Mutating a minibinder against a bacterial 23S rRNA methyltransferase

The chemical problem at this site was how to cover exposed hydrophobic side chains while satisfying the charges around them. The target, a bacterial 23S rRNA methyltransferase or a domain of one, offered methionine, isoleucine and aromatic residues on its helices, bordered by loops and many arginines. The starting binder, 64 residues long, met this surface with two helices and an N-terminal loop.

Target sequence: MTHNTPAQHTKSATDGGESGEPPTKKRFERRVKRTSSLTERGFACIALDRPTDGVNVGHTLRAALGFGARMVILGGADPKINVQKLSTDPGRAYRHVPVLEVDEIFDAMPNDCTPVAVEITDNATNLVNFVHPERACYIFGPENGSISSKILNKCQFIVKIPTTMSLNLGMTVNIVMYDRLAKATRSNEA

Starting binder sequence: MIFPVRTEEDYQELIELFREMFDELEEEYEELRENGDLDEDELLEMFMEAMDEKMEELFEKLES

Modelled complex:
């Protein structure tokens, strides 16, 4: 079931520009350039299983833009999360990343993506050693729980972040996406 | 260049960088909410702008 009903909103922050302009415009242009570079190779999307906190969805949208993910899938999200407020502000770069609200993540996931669960389990591969698929869907569990067994059983890989610290969901998304970028950069330079 | 994440210790450094950013964003958001001067749409806009700025700062640190 989808709850995303985007409203038409009016204002957009305008301008890409340079030299002598406000720092915000320079940062927006740098962000757009970085995103374009990241999406030249491979395909990544991010899926959240039953997210409960809109702030974490916001962090996920920023990660998607910053690391060039092509879409964000929200599976069975808490109804109190208002995606329209996260996606409707003018000038927000997350407007360029589709958000799909669905009951079942795999109904929205592209068929040619490799499902990769991010979860602490005994059989999870340490992210240090993980080789990211060229086309991947990264699946993350809810803030106070685990990815459902139904989803986990369909994932081709399970990876864990090597840490003893408790991690916020948004941080977990950002760390995995950064790892993908860092490894892709090293491969291109080797 | 790109901050390397080759060891578990590298991941600890990466986590601390993100945690600092997340903590700063959360504090800014709560301060703005407590002031009561902004409606919810304005609060969300400010939060997302702060995220943009912090993410760019983080990328600069990671690329240096």
């Amino acid at each position: 079931m989808t709850h995303n009903t985007p409203a038409q909103h009016t204002k957009s922050a305008t301008d890409g520009g340079e030299s002598g302009e406000p720092p915000t415009k320079k940062r927006f242009e740098r962000r757009v350039k970085r995103t374009s570079s990241l999406t030249e190779r491979g395909f990544a999307c991010i899926a959240l299983d039953r997210p409960t906190d809109g702030v974490n969805v916001g962090h996920t949208l920023r990660a998607a833009l910053g690391f060039g993910a092509r879409m964000v899938i929200l599976g069975g999200a808490d109804p109190k999360i208002n995606v329209q407020k996260l996606s409707t502000d003018p000038g927000r770069a997350y407007r360029h990343v589709p958000v799909l609200e669905v009951d079942e993540i795999f109904d929205a996931m592209p068929n040619d993506c490799t499902p990769v669960a991010v979860e602490i389990t005994d059989n999870a591969t340490n992210l240090v050693n993980f080789v990211h698929p060229e086309r991947a869907c990264y699946i993350f569990g809810p803030e106070n729980g685990s990815i459902s067994s139904k989803i986990l059983n369909k994932c081709q890989f399970i990876v864990k972040i090597p840490t003893t610290m408790s991690l916020n969901l948004g941080m977990t998304v950002n760390i995995v996406m950064y790892d993908r970028l860092a490894k892709a950069t090293r491969s291109n330079e080797a | 260049m790109i901050f390397p994440v080759r060891t578990e210790e590298d991941y600890q450094e990466l986590i601390e960088l993100f945690r600092e950013m997340f903590d700063e964003l959360e504090e800014e958001y709560e301060e703005l909410r407590e002031n009561g001067d902004l409606d919810e749409d304005e609060l969300l806009e400010m939060f997302m702008e702060a995220m943009d700025e912090k993410m760019e700062e983080l990328f600069e640190k990671l690329e240096s």

All structures and outcomes here came from computational prediction, and none was measured. Each variant was made from the best design up to that point, called the template, and compared with it. Mutations always refer to the binder.

1. If I had to sum up the prediction for Gln12→Leu + Leu62→Ala, it would be far worse. Gln12, on the first helix, had hydrogen bonded to the backbone of target Pro162, and Leu62, at the end of the second, had rested on target Tyr178. The variant had no reliable placement. Leucine has no polar side-chain group and alanine has little reach, but the blame could not be divided between them.

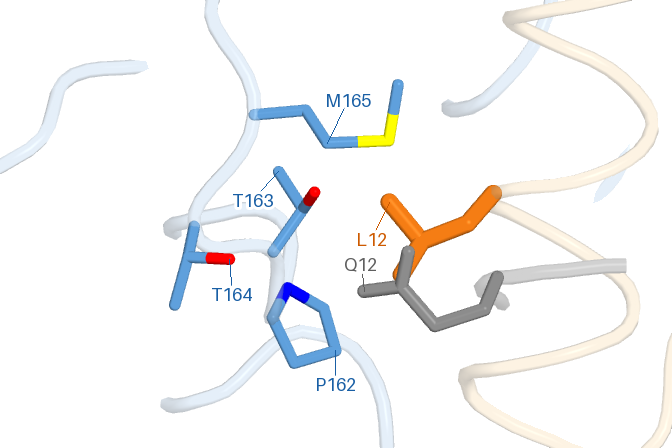
Gln12→Leu, superposed on the template's pose near target Pro162, Thr163 and Met165, with the old side chain gray, the new one orange and target residues blue. Dashes in these pictures mark polar contacts in a single prediction; some don't hold up in repeat predictions, and the text doesn't count them.

2. Here Met51→Phe sharply lowered predicted binding. From the second helix, Met51 had lain against target Gly58, His59 and Arg62, whereas the variant found no dependable binding mode. A flexible thioether can mold itself to a helix surface, and I suspect a rigid ring could not fit the same space.

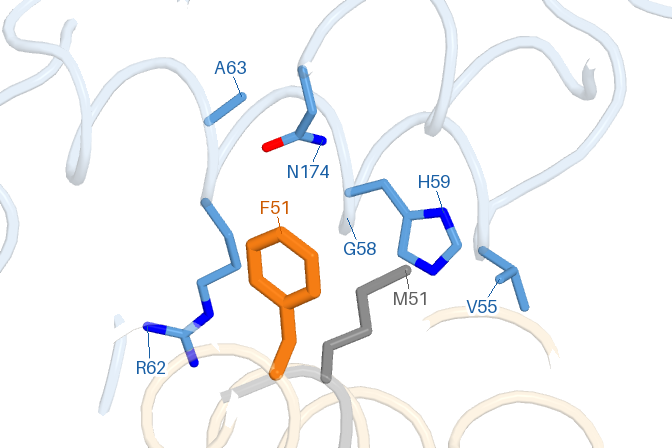
Met51→Phe with target Val55, Gly58, His59 and Arg62.

3. Against the target, the Glu40→Ile variant was predicted to perform far worse than the template. Glu40, on the second helix, had made no consistent contact with the target, so the contacts did not explain why the modelled complex became uncertain. Losing a negative charge or disturbing the binder's own helix were both possible causes.

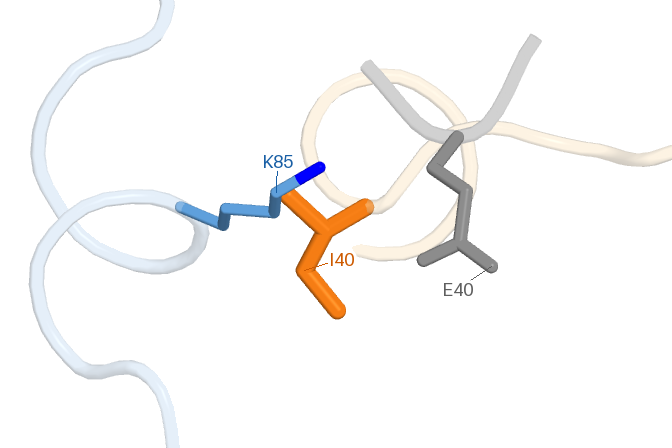
Glu40→Ile, superposed on the template's pose near target Lys85.

4. With Arg6→Asp, the binder ranked far below the template in predicted binding. Arg6, in the N-terminal loop, had sat close to target Arg186, so reversing its charge might have turned a repulsion into an attraction. Instead, no convincing pose emerged. Simple charge pairing did not account for this, and the arginine may have mattered for its length or for the loop's shape.

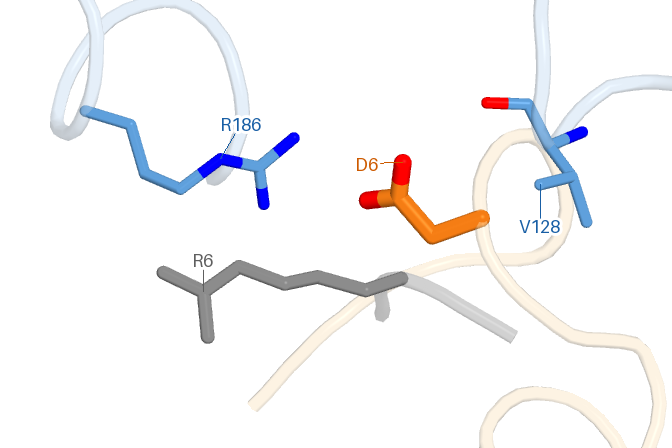
Arg6→Asp, superposed on the template's pose near target Val128 and Arg186.

5. Introducing Leu62→His greatly lowered the binder's predicted affinity. Leucine had supplied an aliphatic surface for the ring of target Tyr178, and with a polar imidazole there the binder could not be placed reliably. Together with the earlier alanine-containing variant, this suggested that the end of the second helix needed a sizeable nonpolar side chain.

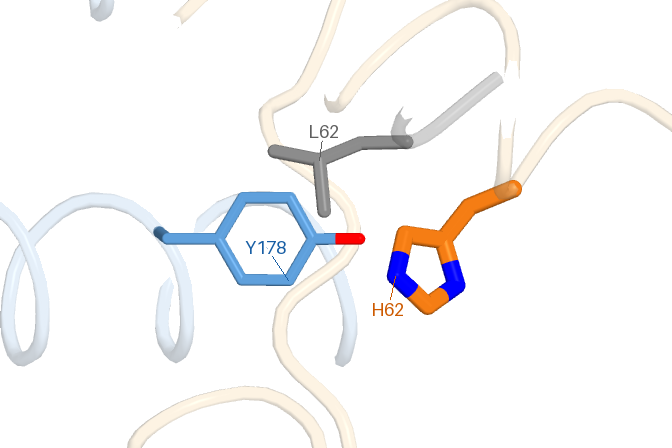
Leu62→His, superposed on the template's pose beside target Tyr178.

6. Asp52→Thr appeared to impair modelled binding severely. Asp52, midway along the second helix, had formed salt bridges with target Arg31 and Arg62, and the variant had no well-defined pose. Threonine cannot neutralize a guanidinium group, and its branching suits helices poorly, so the cost may have been both electrostatic and structural.

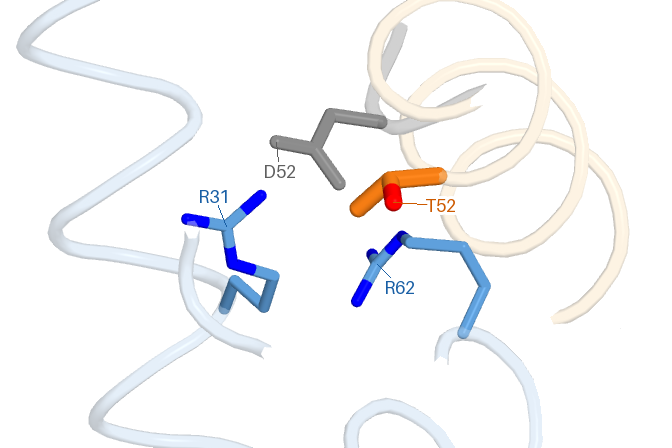
Asp52→Thr, superposed on the template's pose with target Arg31 and Arg62.

7. For Glu60→Arg, the computed verdict was far worse. Glu60, late in the second helix, had no stable partner on the target, yet the variant lost any trustworthy placement. No lost contact explained it, although adding positive charge near an arginine-rich target helix could plausibly have been repulsive.

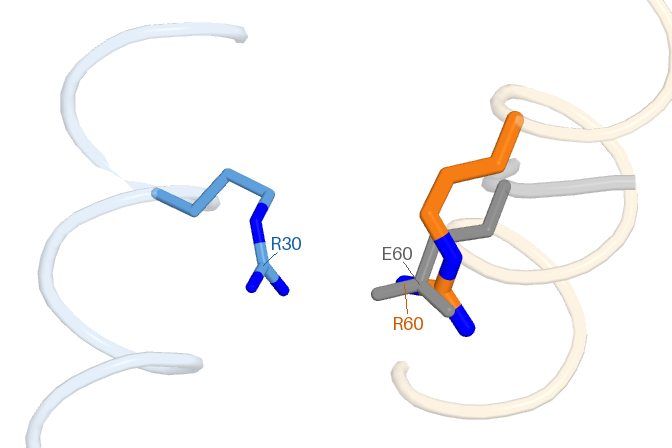
Glu60→Arg, superposed on the template's pose near target Arg30.

8. Here Leu14→Phe cut predicted binding heavily. Leu14, on the first helix, had nestled against target Ile175 and Tyr178, and the phenylalanine variant did not settle convincingly on the site. Since both side chains are hydrophobic, I would put the difference down to size and shape.

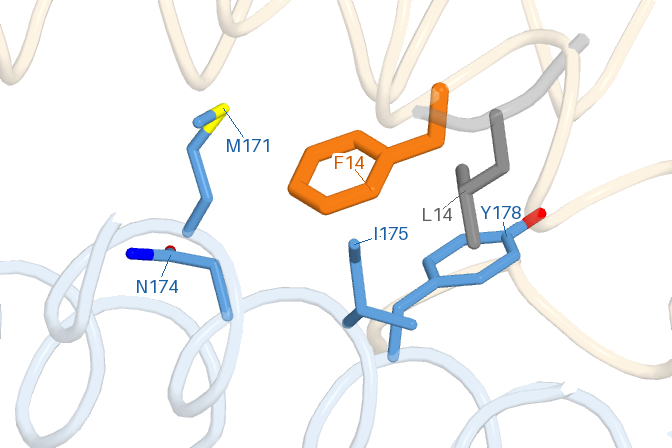
Leu14→Phe, superposed on the template's pose among target Met171, Asn174, Ile175 and Tyr178.

9. The Val5→Thr variant performed far better than the template in the prediction. Val5, in the N-terminal loop, had leaned on target Tyr178. Threonine kept that contact and added hydrogen bonds to target Asp179 and Arg186, while the pose shifted and binder Ile15 reached target Met165. Threonine has nearly valine's shape but can both donate and accept hydrogen bonds, which probably suited this boundary between an aromatic ring and charged groups. This variant became the template.

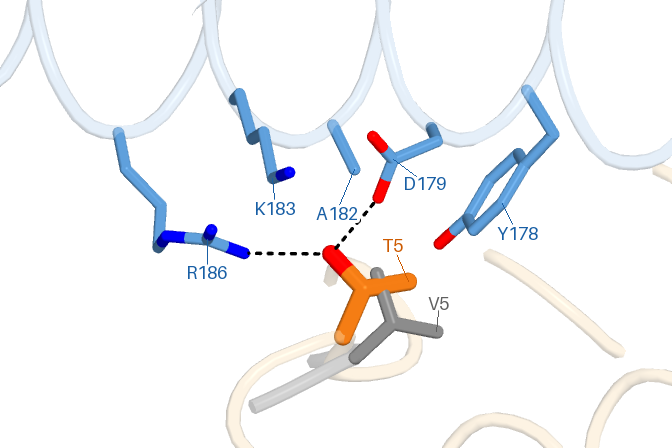
Val5→Thr with target Tyr178, Asp179, Ala182 and Arg186.

10. With Glu8→Asp, predicted binding fell far below that of the new template. Glu8, at the start of the first helix, had hydrogen bonded to target Asn126 and lain against Pro162; aspartate only grazed Asn126 and Val128. The binder moved, losing the packing of Phe3 on target Tyr178 and the hydrogen bonds from Thr5 to target Asp179 and from Tyr11 to the target's Leu127 backbone. With the charge unchanged, the missing methylene pointed to reach as the requirement.

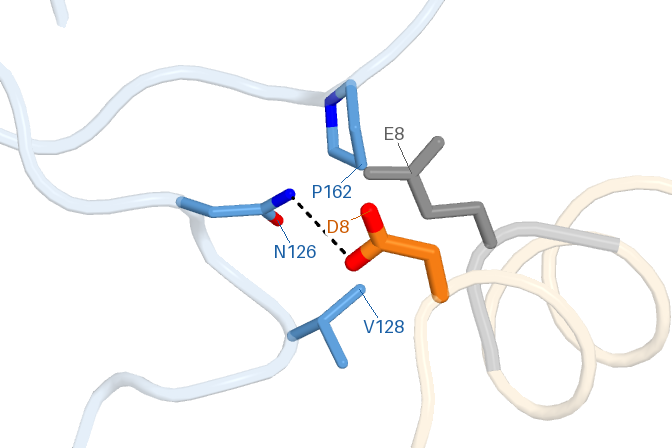
Glu8→Asp with target Asn126, Val128 and Pro162.

11. Introducing Phe22→Trp caused a large drop in expected affinity. Phe22, on the first helix, had fitted among target His59, Asn168, Gly170 and Met171, but the tryptophan variant gave no credible pose. The hollow over a glycine can take a phenyl ring, and the larger indole probably exceeded the room available.

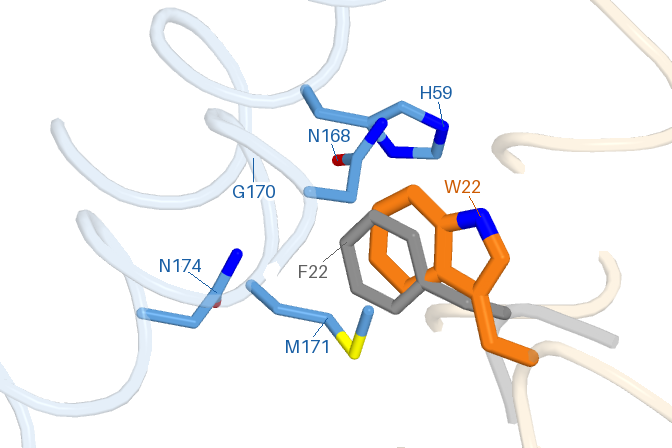
Phe22→Trp with target His59, Asn168, Gly170 and Met171.

12. Phe59→Ser appeared to weaken predicted binding greatly. Late in the second helix, Phe59 had covered target Phe28, Arg31, Gly66 and Phe67, whereas serine held on to nothing. The binder slid, gaining some contacts, including Met51 with target Phe67, but separating Phe22, Leu44 and Phe47 from target Asn168, Leu86 and Val55, respectively. A small polar residue presumably left the aromatic patch without the cover that had helped position the helix.

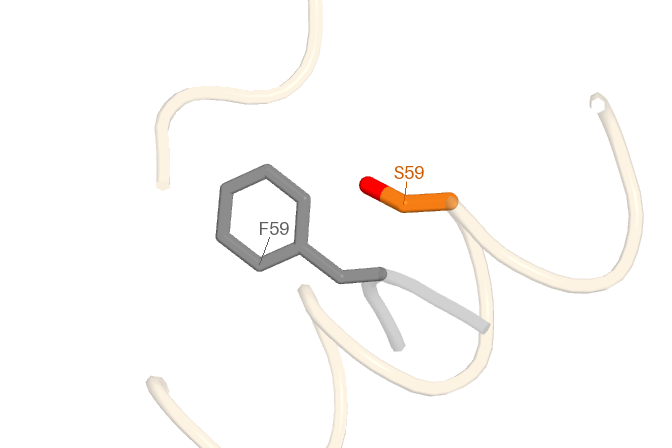
Phe59→Ser, with the template superposed on the variant's pose and no target residue near enough to be drawn.

13. In short, Phe3→Tyr + Thr5→Tyr was predicted to be far worse. Loop residue Phe3 had touched target Tyr178 and bonded to it through its backbone, while Thr5 had packed on Tyr178 and hydrogen bonded to target Asp179 and Arg186. No reliable pose remained. A bulky phenol seemed unlikely to reproduce threonine's compact geometry, though neither mutation was tested alone.

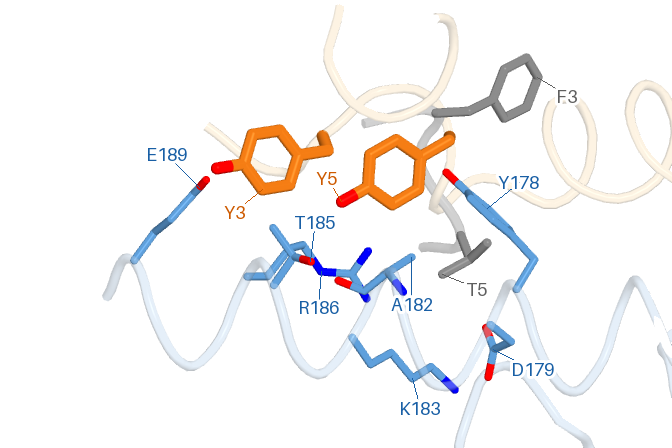
Phe3→Tyr + Thr5→Tyr, superposed on the template's pose near target Tyr178, Asp179, Ala182 and Arg186.

14. Here Ile2→Leu raised predicted binding. Near the tip of the N-terminal loop, Ile2 had contacted target Tyr178, Ala182 and Thr185; leucine kept these and also reached Leu181. Moving the branch farther from the backbone probably matched this helix face better. The gain came even though binder Phe3 stopped packing on target Tyr178 and binder Glu56 left target Phe28. Leu2 joined Thr5 in the template.

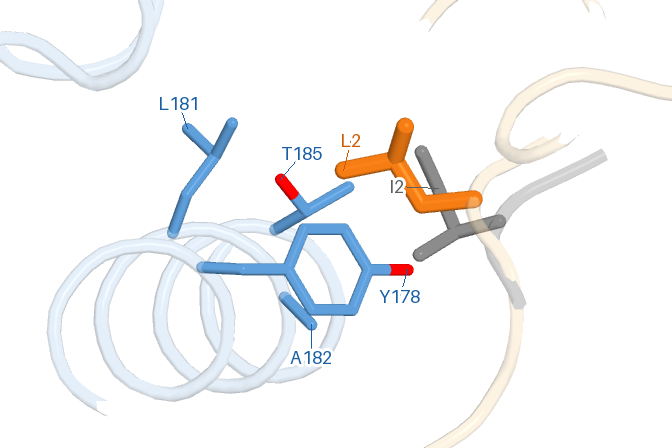
Ile2→Leu with target Tyr178, Leu181, Ala182 and Thr185.

15. The Arg19→Lys + Glu45→Gln variant performed on par with the template in predicted binding. On the first helix, lysine preserved arginine's packing on target Met165 and Met171 but dropped its hydrogen bond to the Ser166 backbone. On the second, glutamine gave up glutamate's salt bridge with target Lys85. Both polar links therefore seemed dispensable, unless the mutations offset each other. The template was kept.

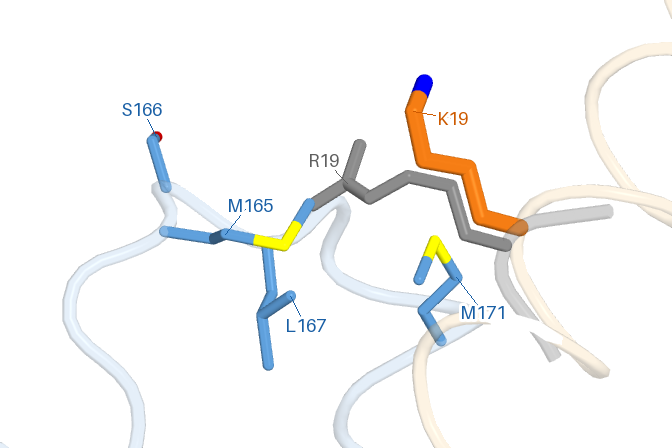
Arg19→Lys with target Met165, Ser166, Leu167 and Met171.

16. With Met55→Phe, the binder fell far behind the template in predicted affinity. Met55, on the second helix, had touched target Phe28, Arg62 and Phe67, while the ring met Arg62 and Gly66 in a shifted pose. Binder Glu56 gained a salt bridge to target Arg62, but Leu2 left target Leu181, Thr5 lost its bond to target Arg186, and Met48 left target Arg62. Among these neighbors, the ring apparently could be accommodated only by moving the whole binder.

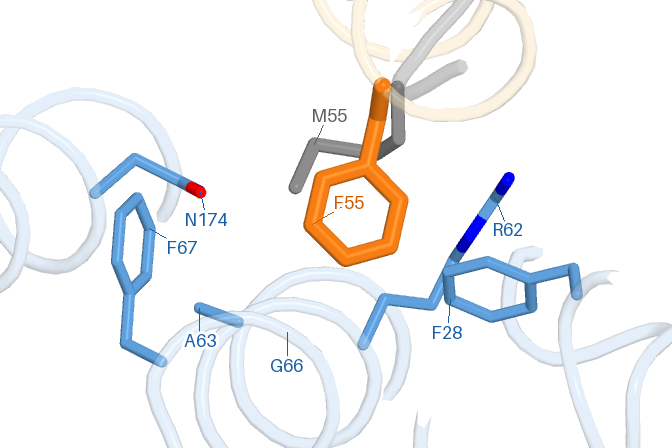
Met55→Phe with target Phe28, Arg62, Gly66 and Phe67.

17. Introducing Tyr11→Met lowered predicted affinity. Methionine retained this first-helix position's packing on target Leu127, Val128 and Pro162. It lost all contact with target Asp179, including a hydrogen bond, along with the hydrogen bonds to Lys183 and the Leu127 backbone. The preserved packing may have limited the damage, but tyrosine's hydroxyl seemed to contribute in its own right.

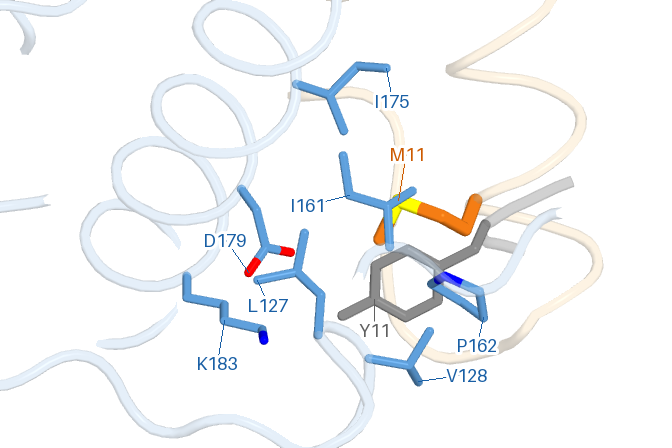
Tyr11→Met with target Leu127, Val128, Pro162, Asp179 and Lys183.

18. Met55→Phe + Phe59→Met appeared to improve modelled binding. Phe55 now lay on target Arg62, Gly66 and Phe67, and Met59 kept the Phe67 contact while giving up Arg31 and Gly66. Binder Ile15 traded target Met165 for Leu167, and Met48 left target Arg62. Since Met55→Phe alone had fared far worse on the same template, the methionine made the difference in that setting. The two positions sit one helical turn apart, so I infer that adjacent rings crowded each other and a flexible chain relieved the strain. Phe59→Met was not tested alone, and both mutations were kept.

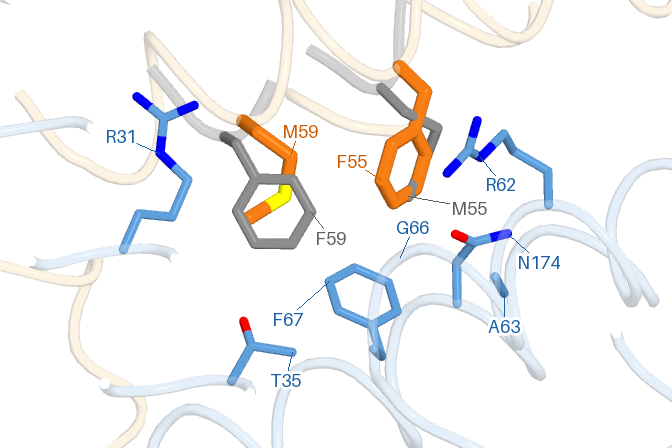
Met55→Phe + Phe59→Met with target Arg31, Arg62, Gly66 and Phe67.

The best design overall thus carried Ile2→Leu + Val5→Thr + Met55→Phe + Phe59→Met. It was predicted to bind far better than the starting design, with a confidently modelled interface.

Final binder sequence: MLFPTRTEEDYQELIELFREMFDELEEEYEELRENGDLDEDELLEMFMEAMDEKFEELMEKLES

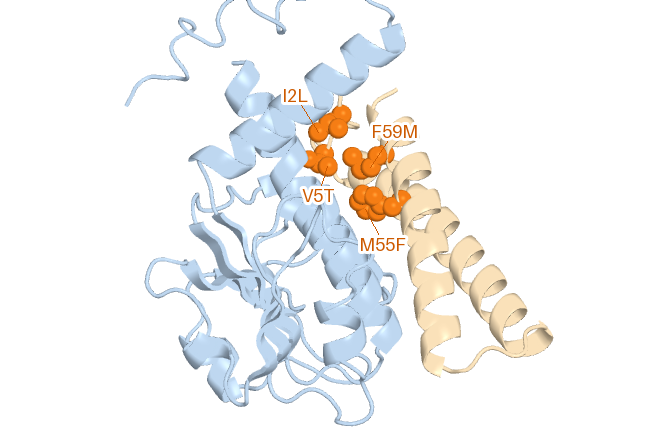
The final complex, with the target pale blue, the binder pale orange and the side chains that differ from the start as orange spheres.

The predictions favored a close, size-matched fit along the target helix bearing Ile175 and Tyr178. On the binder, that meant leucine at positions 2, 14 and 62, with Phe22 over target Gly170 and Met171. At the polar margin they favored a compact hydroxyl-bearing residue at binder position 5, facing target Asp179 and Arg186, a tyrosine at 11, and a glutamate at 8 long enough to reach target Asn126.

On the binder's second helix, they favored flexible Met51 against target Gly58 and His59, and acidic Asp52 against target Arg62. The patch around target Phe67 was best served by one ring and one methionine at binder positions 55 and 59, preferably with the ring at 55.

The changes to avoid, by these predictions, were larger aromatics at binder positions 14, 22 and 51, rings at both 55 and 59, serine at 59 and histidine at 62. Removing acids from the second helix was also usually costly, even where they made no steady contact, and reversing the charge of binder Arg6 was disfavored despite its positively charged neighbor on the target.